# Shaping a nanobody against a DUF6455 protein

The target was a DUF6455 domain-containing protein from Roseobacteraceae, possibly just one domain of it: MHDLDKLKRHAALFDEMAQLQDVDLEQAMLDGHLSIPDLDDAVLRCANCKEPRACAVWQAQQSVPVIQPPAYCQNQELFTELKEG

The starting nanobody, numbered sequentially along the chain: DVQLQESGGGSVQAGGSLTLSCTASGLPSGIYILGWYRQAPGKERELIATITFGRTTIYKDSVQGRFIITRDNTGDNTKSTVTLQMNRLKPEDTAVYYCNTEDIVTEDETWGQGTRVTVSS

Predicted complex (target, then binder):
């Protein structure tokens, strides 16, 4: 069980990673493409990432939409699915 | 400078509801997260709910389903209003509630003054 502080941080990293790819998480949920359990699972997968600081630094350096997350991202498959609709 | 102002605290009987509000201004650029913490007398401050810019939420298990955190990102990215709707309140929810922001990269935090919530049995 991850502590709440870790989950808080990874929710922010997951959300920003989606925004960098032009994936609107709120809209995906409204369209029925992302359920609440899917979102919860995504945050938990992100919390298992071994590179959270590298992820935060990388995200802060981006100024344009990105095609995909760094290779270490535990949510590559989910983001691919959300981008394909 | 980040400034946080809480409001909405007060006294209520068990089973009642309260809505807390936090007006945030001067929010930094970069990745940050907004949240609510609480501190009961003689206890450590504990995280109870957070919300991201994209409205992804995290809740402490003991408040899940009873508390709802929301945010209003009005068109100025340096400002936000964060709301905590507290339902089915219990005496153990009695605490001072604090609004908080954290920059995820630098880990710098800012805290509000706190608003007191008292739940009578």
């Amino acid at each position: 069980m991850h502590d709440l502080d870790k989950l808080k941080r990874h929710a922010a990293l997951f959300d920003e990673m989606a925004q960098l790819q032009d994936v609107d998480l709120e809209q995906a949920m409204l369209d029925g493409h992302l359920s609440i359990p899917d979102l919860d699972d995504a945050v938990l997968r992100c919390a298992n990432c071994k590179e959270p600081r590298a992820c935060a630094v990388w995200q802060a350096q981006q100024s344009v939409p990105v095609i995909q997350p760094p290779a270490y991202c535990q949510n590559q498959e989910l983001f691919t699915e959300l981008k394909e609709g | 400078d980040v400034q946080l102002q809480e409001s909405g605290g007060g006294s209520v009987q068990a089973g009642g509801s309260l809505t807390l509000s936090c007006t945030a201004s001067g929010l930094p650029s970069g990745i940050y997260i907004l949240g609510w913490y609480r501190q009961a007398p003689g206890k450590e401050r504990e995280l109870i709910a957070t919300i991201t810019f994209g409205r992804t939420t995290i809740y402490k298990d003991s408040v899940q389903g009873r508390f709802i955190i929301t945010r209003d990102n009005t068109g100025d990215n340096t400002k936000s209003t964060v709301t905590l709707q507290m339902n089915r309140l219990k005496p153990e929810d009695t605490a001072v509630y604090y609004c908080n922001t954290e920059d995820i990269v630098t880990e710098d935090e800012t805290w509000g003054q706190g608003t007191r919530v008292t739940v009578s049995s």

Every structure and change in binding here was predicted by a computational model that scores interfaces, and none was measured.

## The loops facing the target's Glu16 and Lys8

We began with F53R in the binder's CDR2, where Phe53 rested against the target's Gln19. The calculation favored this variant, and it became the best design so far. The new arginine formed a salt bridge with the target's Glu16. The likely lesson was that a positive charge suited this polar, acidic patch better than a hydrophobic ring.

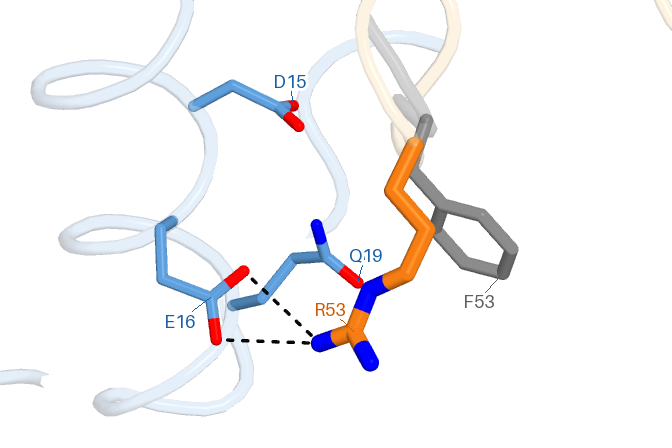
F53R beside the target's Asp15, Glu16 and Gln19, with the old side chain in gray, the new one in orange and target residues in blue. Only one of the repeated predictions is pictured each time, with dashes for its possible hydrogen bonds; the text follows the consensus of the predictions, so the two can differ.

On top of that came I33Y in CDR1, replacing an isoleucine that touched the target's Lys8 and Ala12. The modelled interface improved, so the tyrosine was carried forward. It lay against Lys8 and hydrogen-bonded to it, while the binder's Ile31 gained contacts with the target's Ala12, Leu13 and Ala56. Lysine has a greasy stem and a charged tip, and tyrosine can serve both. That probably helped offset the loss of a salt bridge from the binder's Glu102 to Lys8.

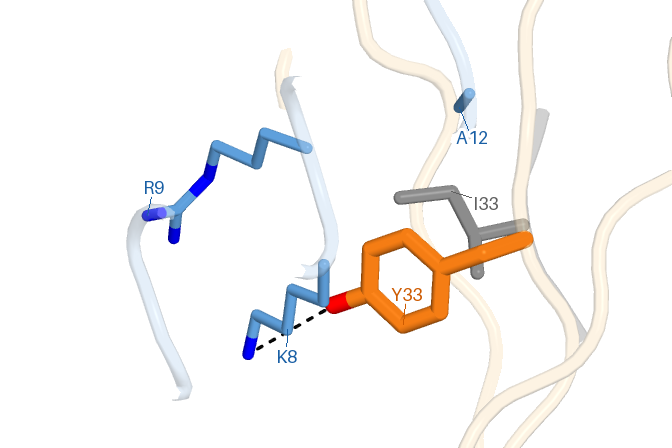
I33Y with the target's Lys8, Arg9 and Ala12.

Next was I31V+Y32L+I58V. In CDR1, Ile31 touched the target's Ala12, Leu13, Glu16, Ala56 and Gln59, and Tyr32 grazed Ala12. In CDR2, Ile58 covered the target's Leu4, Leu7 and Ala11. By the score, this variant was far inferior to the best design so far. Leu32 settled against Ala12 and Glu16, but Val31 held no lasting contact and Val58 reached only Leu4. Shortening the two isoleucines probably cost packing, though their shares could not be separated.

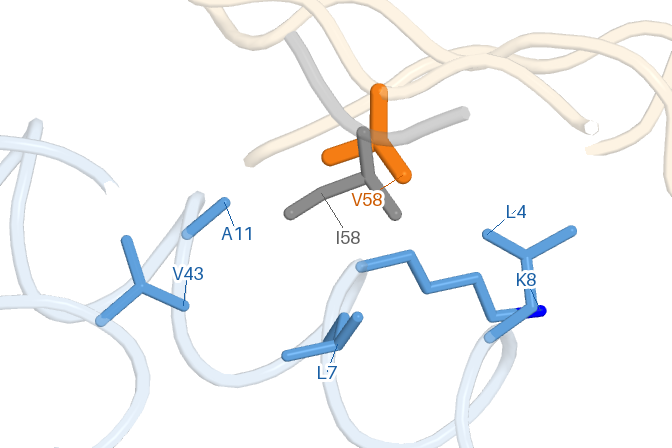
I58V near the target's Leu4, Leu7, Lys8 and Ala11.

I31S changed only that CDR1 isoleucine, which bridged two target helices. The calculation disfavored it, and isoleucine stayed. Serine made no stable contact, and although the binder's Tyr32 and Tyr33 picked up some packing, its Arg53 lost a hydrogen bond to the target's Gln19. A small polar residue apparently could not anchor the loop here.

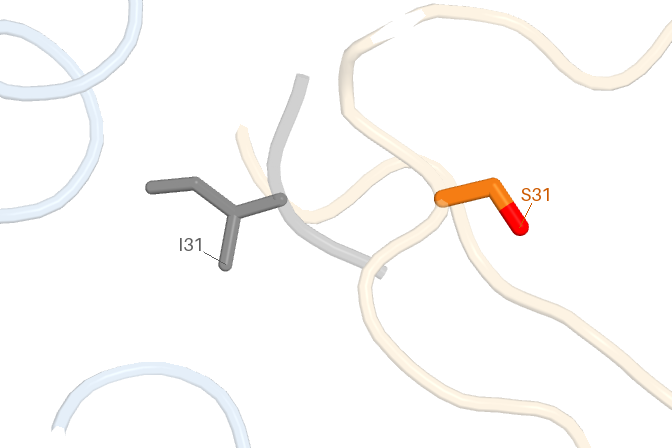
I31S, with the old binder laid onto the new pose and no target residue close enough to be drawn.

With Y33L, we exchanged the tyrosine bonded to the target's Lys8 for a purely hydrophobic residue. The modelled interface deteriorated. Leucine touched Lys8 and Ala12, and the binder's Glu102 regained its salt bridge, but the hydrogen bond was gone and Ile31 lost the target's Leu13 and Ala56. This suggested that position 33 needed more than nonpolar contact.

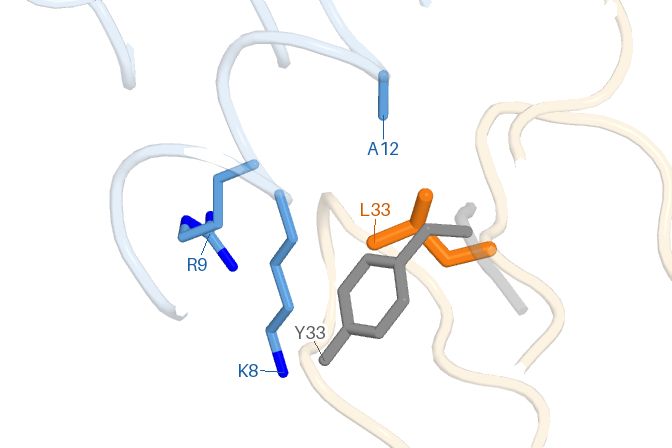
Y33L alongside the target's Lys8, Arg9 and Ala12.

## Contacts across the three binding loops

G30R+T56I+I104L put one mutation in each CDR. The binder's Gly30 had no regular partner, and Thr56 touched the target's Leu39. Ile104 leaned on the target's Arg9, with its backbone hydrogen-bonded to the target's Arg53. This combination was superior by the score and took over as the best design so far.

Arg30 now hydrogen-bonded to the backbone of the target's Gln59 and Gln62, Ile56 spread across Phe14, Asp15 and Leu39, and Leu104 added Leu13. The binder's Ile31 traded its Ala12, Leu13 and Ala56 contacts for Ala60 and a backbone hydrogen bond to Glu16. Both the new polar links and the wider hydrophobic coverage could have helped, so no single mutation could take the credit.

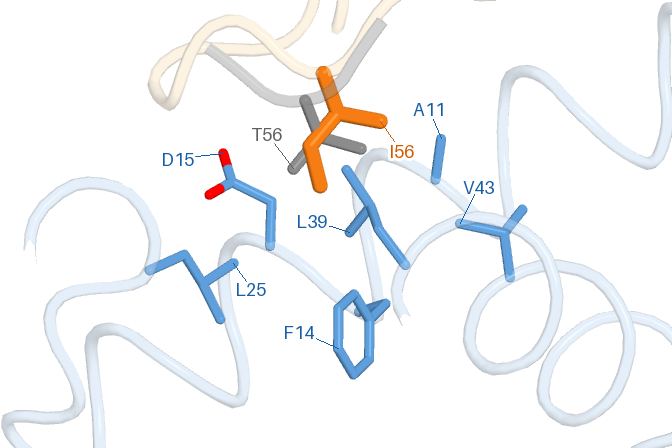
T56I among the target's Phe14, Asp15, Leu25 and Leu39.

From that design came Y32F+G54D+L104I. The binder's Tyr32 only brushed the target, Gly54 bonded through its backbone to the target's Asp15, and Leu104 lay on Arg9 and Leu13. The calculation disfavored the variant, and it was dropped. Phe32 remained peripheral and Ile104 kept the leucine's partners. Asp54 hydrogen-bonded to the target's Gln19, but it also put a negative charge beside Asp15. That repulsion was a plausible cause, although it was not tested alone.

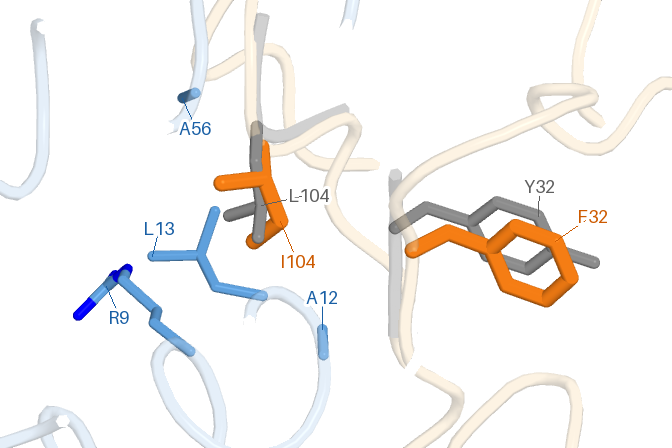
L104I and Y32F with the target's Arg9, Ala12, Leu13 and Ala56.

Y33T+E107D+E109D altered the tyrosine on the target's Lys8 and two CDR3 glutamates. Glu107 formed a salt bridge with the target's Arg53, while Glu109 skimmed Arg9. The score was essentially unchanged, so we kept the existing design. Thr33 still hydrogen-bonded to Lys8, Asp107 preserved the salt bridge, and Asp109 drifted out of contact. Shorter side chains seemed acceptable here when the polar links survived.

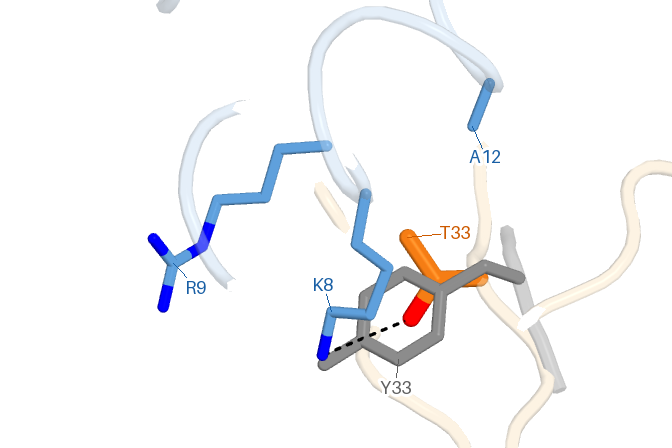
Y33T next to the target's Lys8, Arg9 and Ala12.

I31Y+R53F+V105F introduced aromatic rings in all three loops. The binder's Ile31 had touched the target's Glu16, Gln59 and Ala60, its Arg53 had bonded to Glu16 and Gln19, and Val105 had contacted Ala60 and the target's Arg53. The modelled interface deteriorated sharply. Phe105 found extra packing but lost its backbone hydrogen bond, Tyr31 touched only Glu16, and Phe53 merely rested on Gln19. The binder's Arg30 and Tyr33 also lost their hydrogen bonds. The added bulk seemed a poor trade for so many polar links.

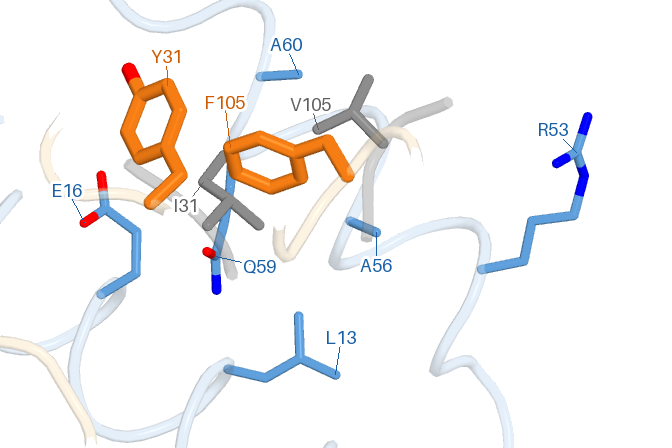
V105F and I31Y near the target's Glu16, Arg53, Ala56, Gln59 and Ala60.

## The hydrophobic side of CDR2

I58S replaced the binder isoleucine that now covered the target's Leu7 and Ala11. The result was inferior by the score. Serine made only glancing contact with the target's Leu4, and the binder's framework Lys60 lost its hold on that leucine too. As with the earlier valine, the side chain was probably too small to cover this nonpolar surface.

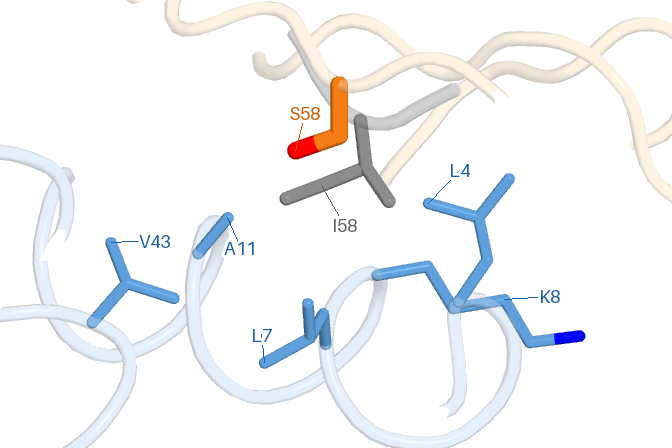
I58S facing the target's Leu4, Leu7 and Ala11.

Nearby, I56M lengthened the residue lying on the target's Phe14, Asp15 and Leu39. The calculation disfavored it, leaving Ile56 in place. Methionine kept those partners and added Ala11 and Leu25, so the contacts did not explain the result. Perhaps a flexible chain paid more to settle here than a compact, branched one.

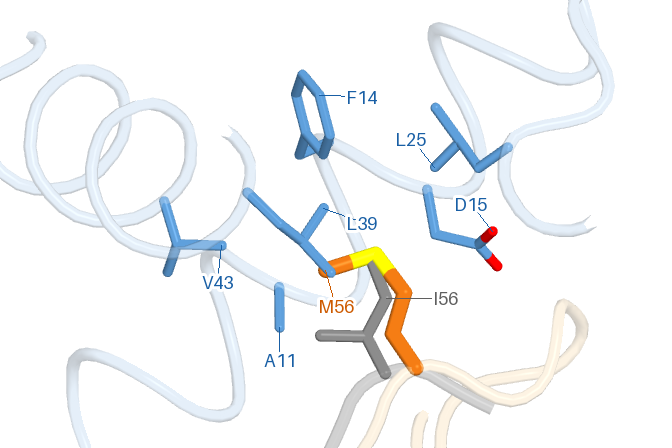
I56M with the target's Ala11, Phe14, Asp15, Leu25 and Leu39.

## Along the target helix from Lys8 to Gln19

Y32F+Y33F+R53Y changed the binder's peripheral Tyr32, its Tyr33 on the target's Lys8, and the arginine linked to Glu16 and Gln19. The calculation strongly disfavored this variant. Phe32 had no consistent contact, Phe33 touched Lys8 and Ala12 without a hydrogen bond, and Tyr53 hardly reached the target. The binder's Arg30 and Ile31 lost their hydrogen bonds as well. Removing the polar anchors at positions 33 and 53 together likely accounted for much of the decline.

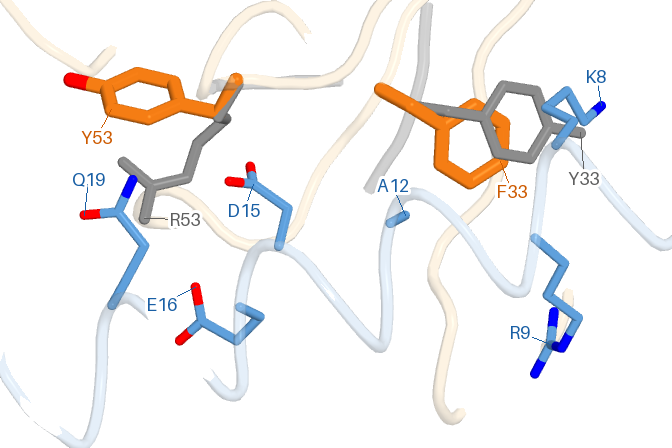
Y33F and R53Y along the target's Lys8, Ala12, Asp15, Glu16 and Gln19.

G54K added a side chain where the binder had only a backbone hydrogen bond to the target's Asp15. The modelled interface held roughly level, and glycine was retained. Lysine preserved that bond and touched Asp15 and Gln19, but formed no salt bridge. There was apparently room here, with little reward for filling it.

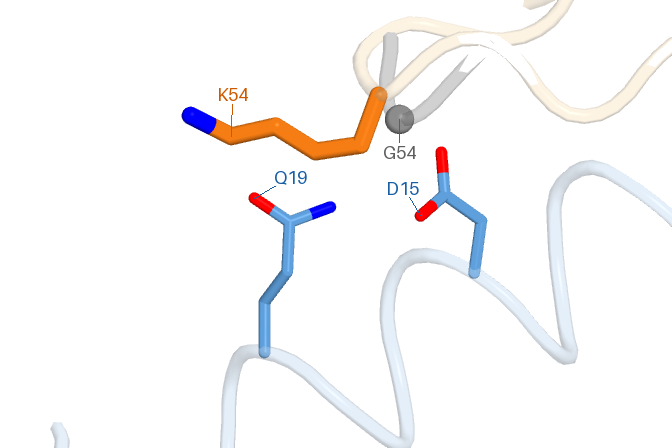
G54K beside the target's Asp15 and Gln19.

Then came T52Q, at a CDR2 threonine that nestled against the target's Ala11, Ala12 and Asp15 and hydrogen-bonded to the aspartate. By the score, the variant was inferior. Glutamine touched the same residues without making the bond, and the binder's Ile56 moved from the target's Phe14 toward Leu25. The short threonine probably placed its hydroxyl where the longer amide could not substitute.

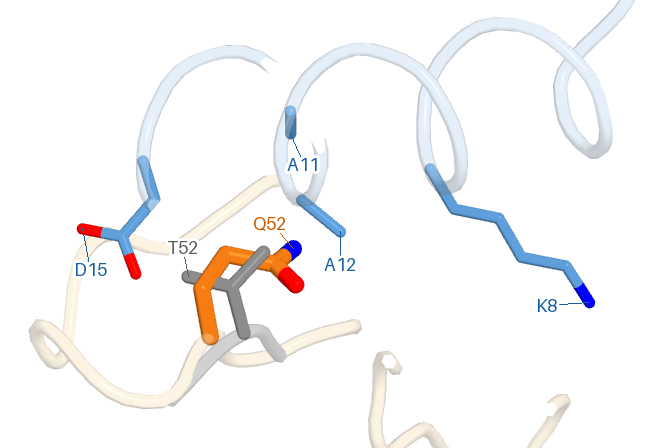
T52Q against the target's Lys8, Ala11, Ala12 and Asp15.

G54F+I56F+E107Y replaced the binder's glycine beside the target's Asp15, its isoleucine on Phe14 and Leu39, and its glutamate paired with the target's Arg53. The modelled interface deteriorated greatly. Phe54 kept the backbone bond and Phe56 reached out to the target's Val43, but Tyr107 could offer Arg53 no salt bridge. The binder's Ile31 and Arg53 also lost hydrogen bonds. Those losses may have outweighed the extra packing, though no one ring could be blamed.

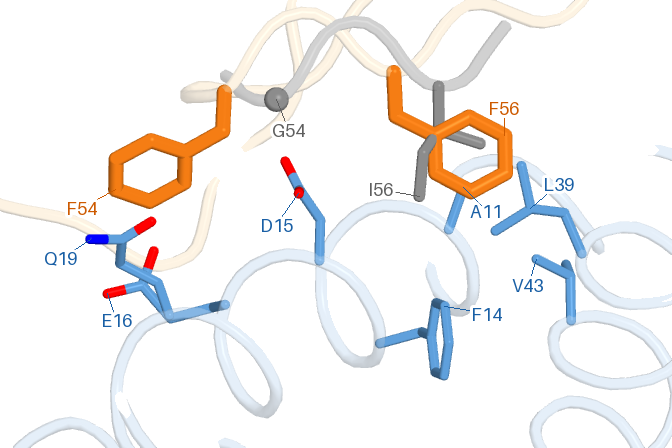
I56F and G54F near the target's Phe14, Asp15, Gln19, Leu39 and Val43.

Y33L returned, now in the design carrying Arg30, Ile56 and Leu104, where tyrosine still bonded to the target's Lys8. Again the calculation disfavored it. Leucine touched Lys8 and Arg9 without a hydrogen bond, and the binder's framework Tyr37 lost its bond to the target's Asp5. Taken with the tolerated threonine variant, this pointed to a preference for a hydroxyl at position 33.

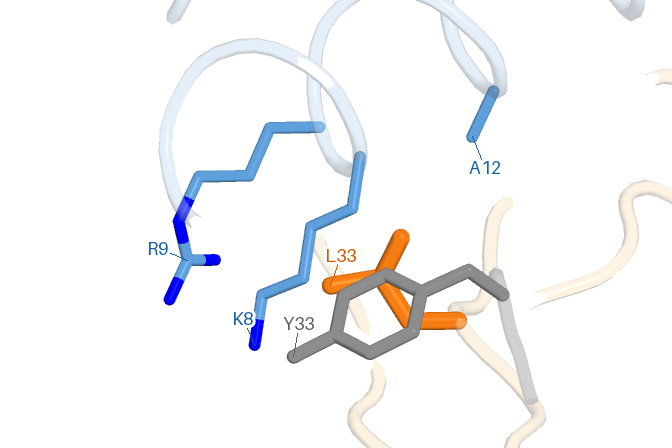
Y33L by the target's Lys8, Arg9 and Ala12.

## The helix face and the loops flanking it

T50Q+T52I+E102M changed the binder's Thr50 on the target's Lys8, its Thr52 bonded to Asp15, and its Glu102, now in a salt bridge with Arg9. This variant was far inferior by the score. The model could not place it reliably on the target, so its contacts could not be interpreted. Removing a hydroxyl and a charge that both had partners may have undermined the fit.

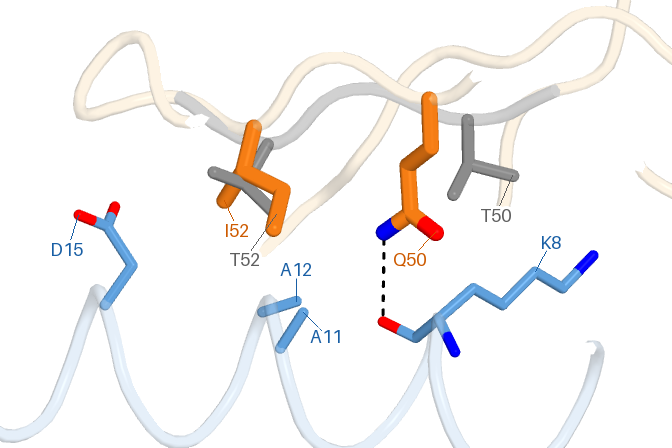
T52I and T50Q with the target's Lys8, Ala11, Ala12 and Asp15.

R30N+R53F+L104V replaced both introduced arginines, one bonded to the target's backbone at Gln59 and Gln62, the other to Glu16 and Gln19. It also shortened the leucine on the target's Arg9 and Leu13. The calculation heavily disfavored the combination. Asn30 and Val104 only grazed the target, and Phe53 again lay on Gln19 without a salt bridge. Lost reach and lost charge probably both contributed.

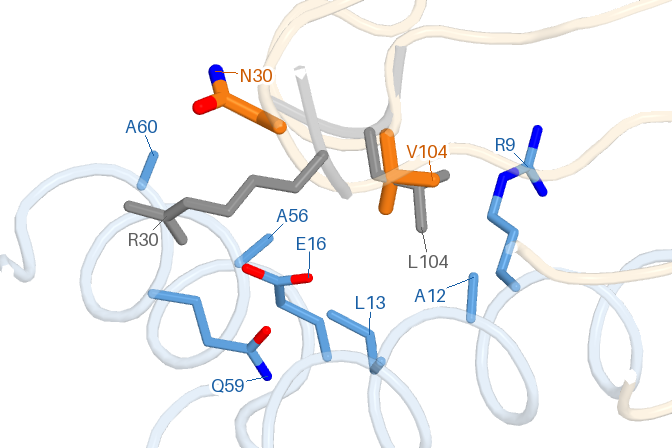
L104V and R30N near the target's Arg9, Leu13, Gln59 and Ala60.

## What the target wanted from a binder

The best design overall was G30R+I33Y+F53R+T56I+I104L. It was far superior to the starting nanobody by the score, and its interface was predicted with confidence.

Its sequence: DVQLQESGGGSVQAGGSLTLSCTASGLPSRIYYLGWYRQAPGKERELIATITRGRITIYKDSVQGRFIITRDNTGDNTKSTVTLQMNRLKPEDTAVYYCNTEDLVTEDETWGQGTRVTVSS

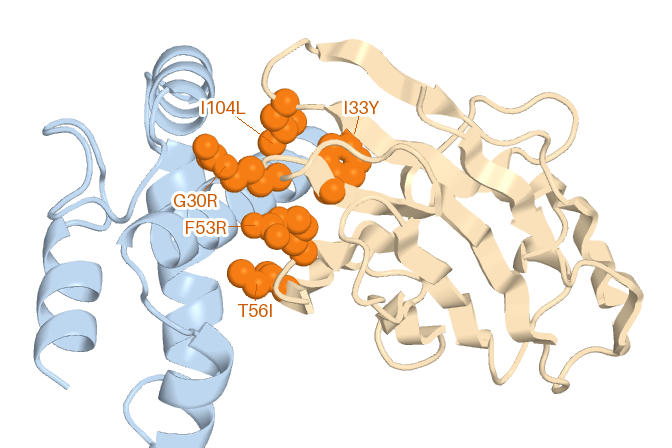
The whole final complex, with the target in pale blue, the binder in pale orange and the side chains that differ from the start as orange spheres.

The predictions favored well-placed polar partners along the target's charged helix: a hydroxyl at binder position 33 for Lys8, a short threonine at 52 for Asp15, and arginine at 53 for Glu16 and Gln19. The best design also used Glu102 and Glu107 against the target's Arg9 and Arg53, and Arg30 against the backbone of Gln59 and Gln62, although these positions were changed only in combinations.

Around those links, the predictions favored medium-sized aliphatic side chains. Isoleucine suited binder position 31 by the target's Gln59 and Ala60, position 56 on Phe14 and Leu39, and position 58 on Leu7 and Ala11. Leu104 and Val105 completed the packing in CDR3.

The calculation argued against shrinking the binder's Ile31 or Ile58, lengthening Thr52 or Ile56, and removing the hydroxyl at 33. With less certainty, it also discouraged a negative charge beside the target's Asp15 and the introduction of several aromatic rings at once. Touching more of the target was not enough, especially when it came at the cost of a hydrogen bond or salt bridge.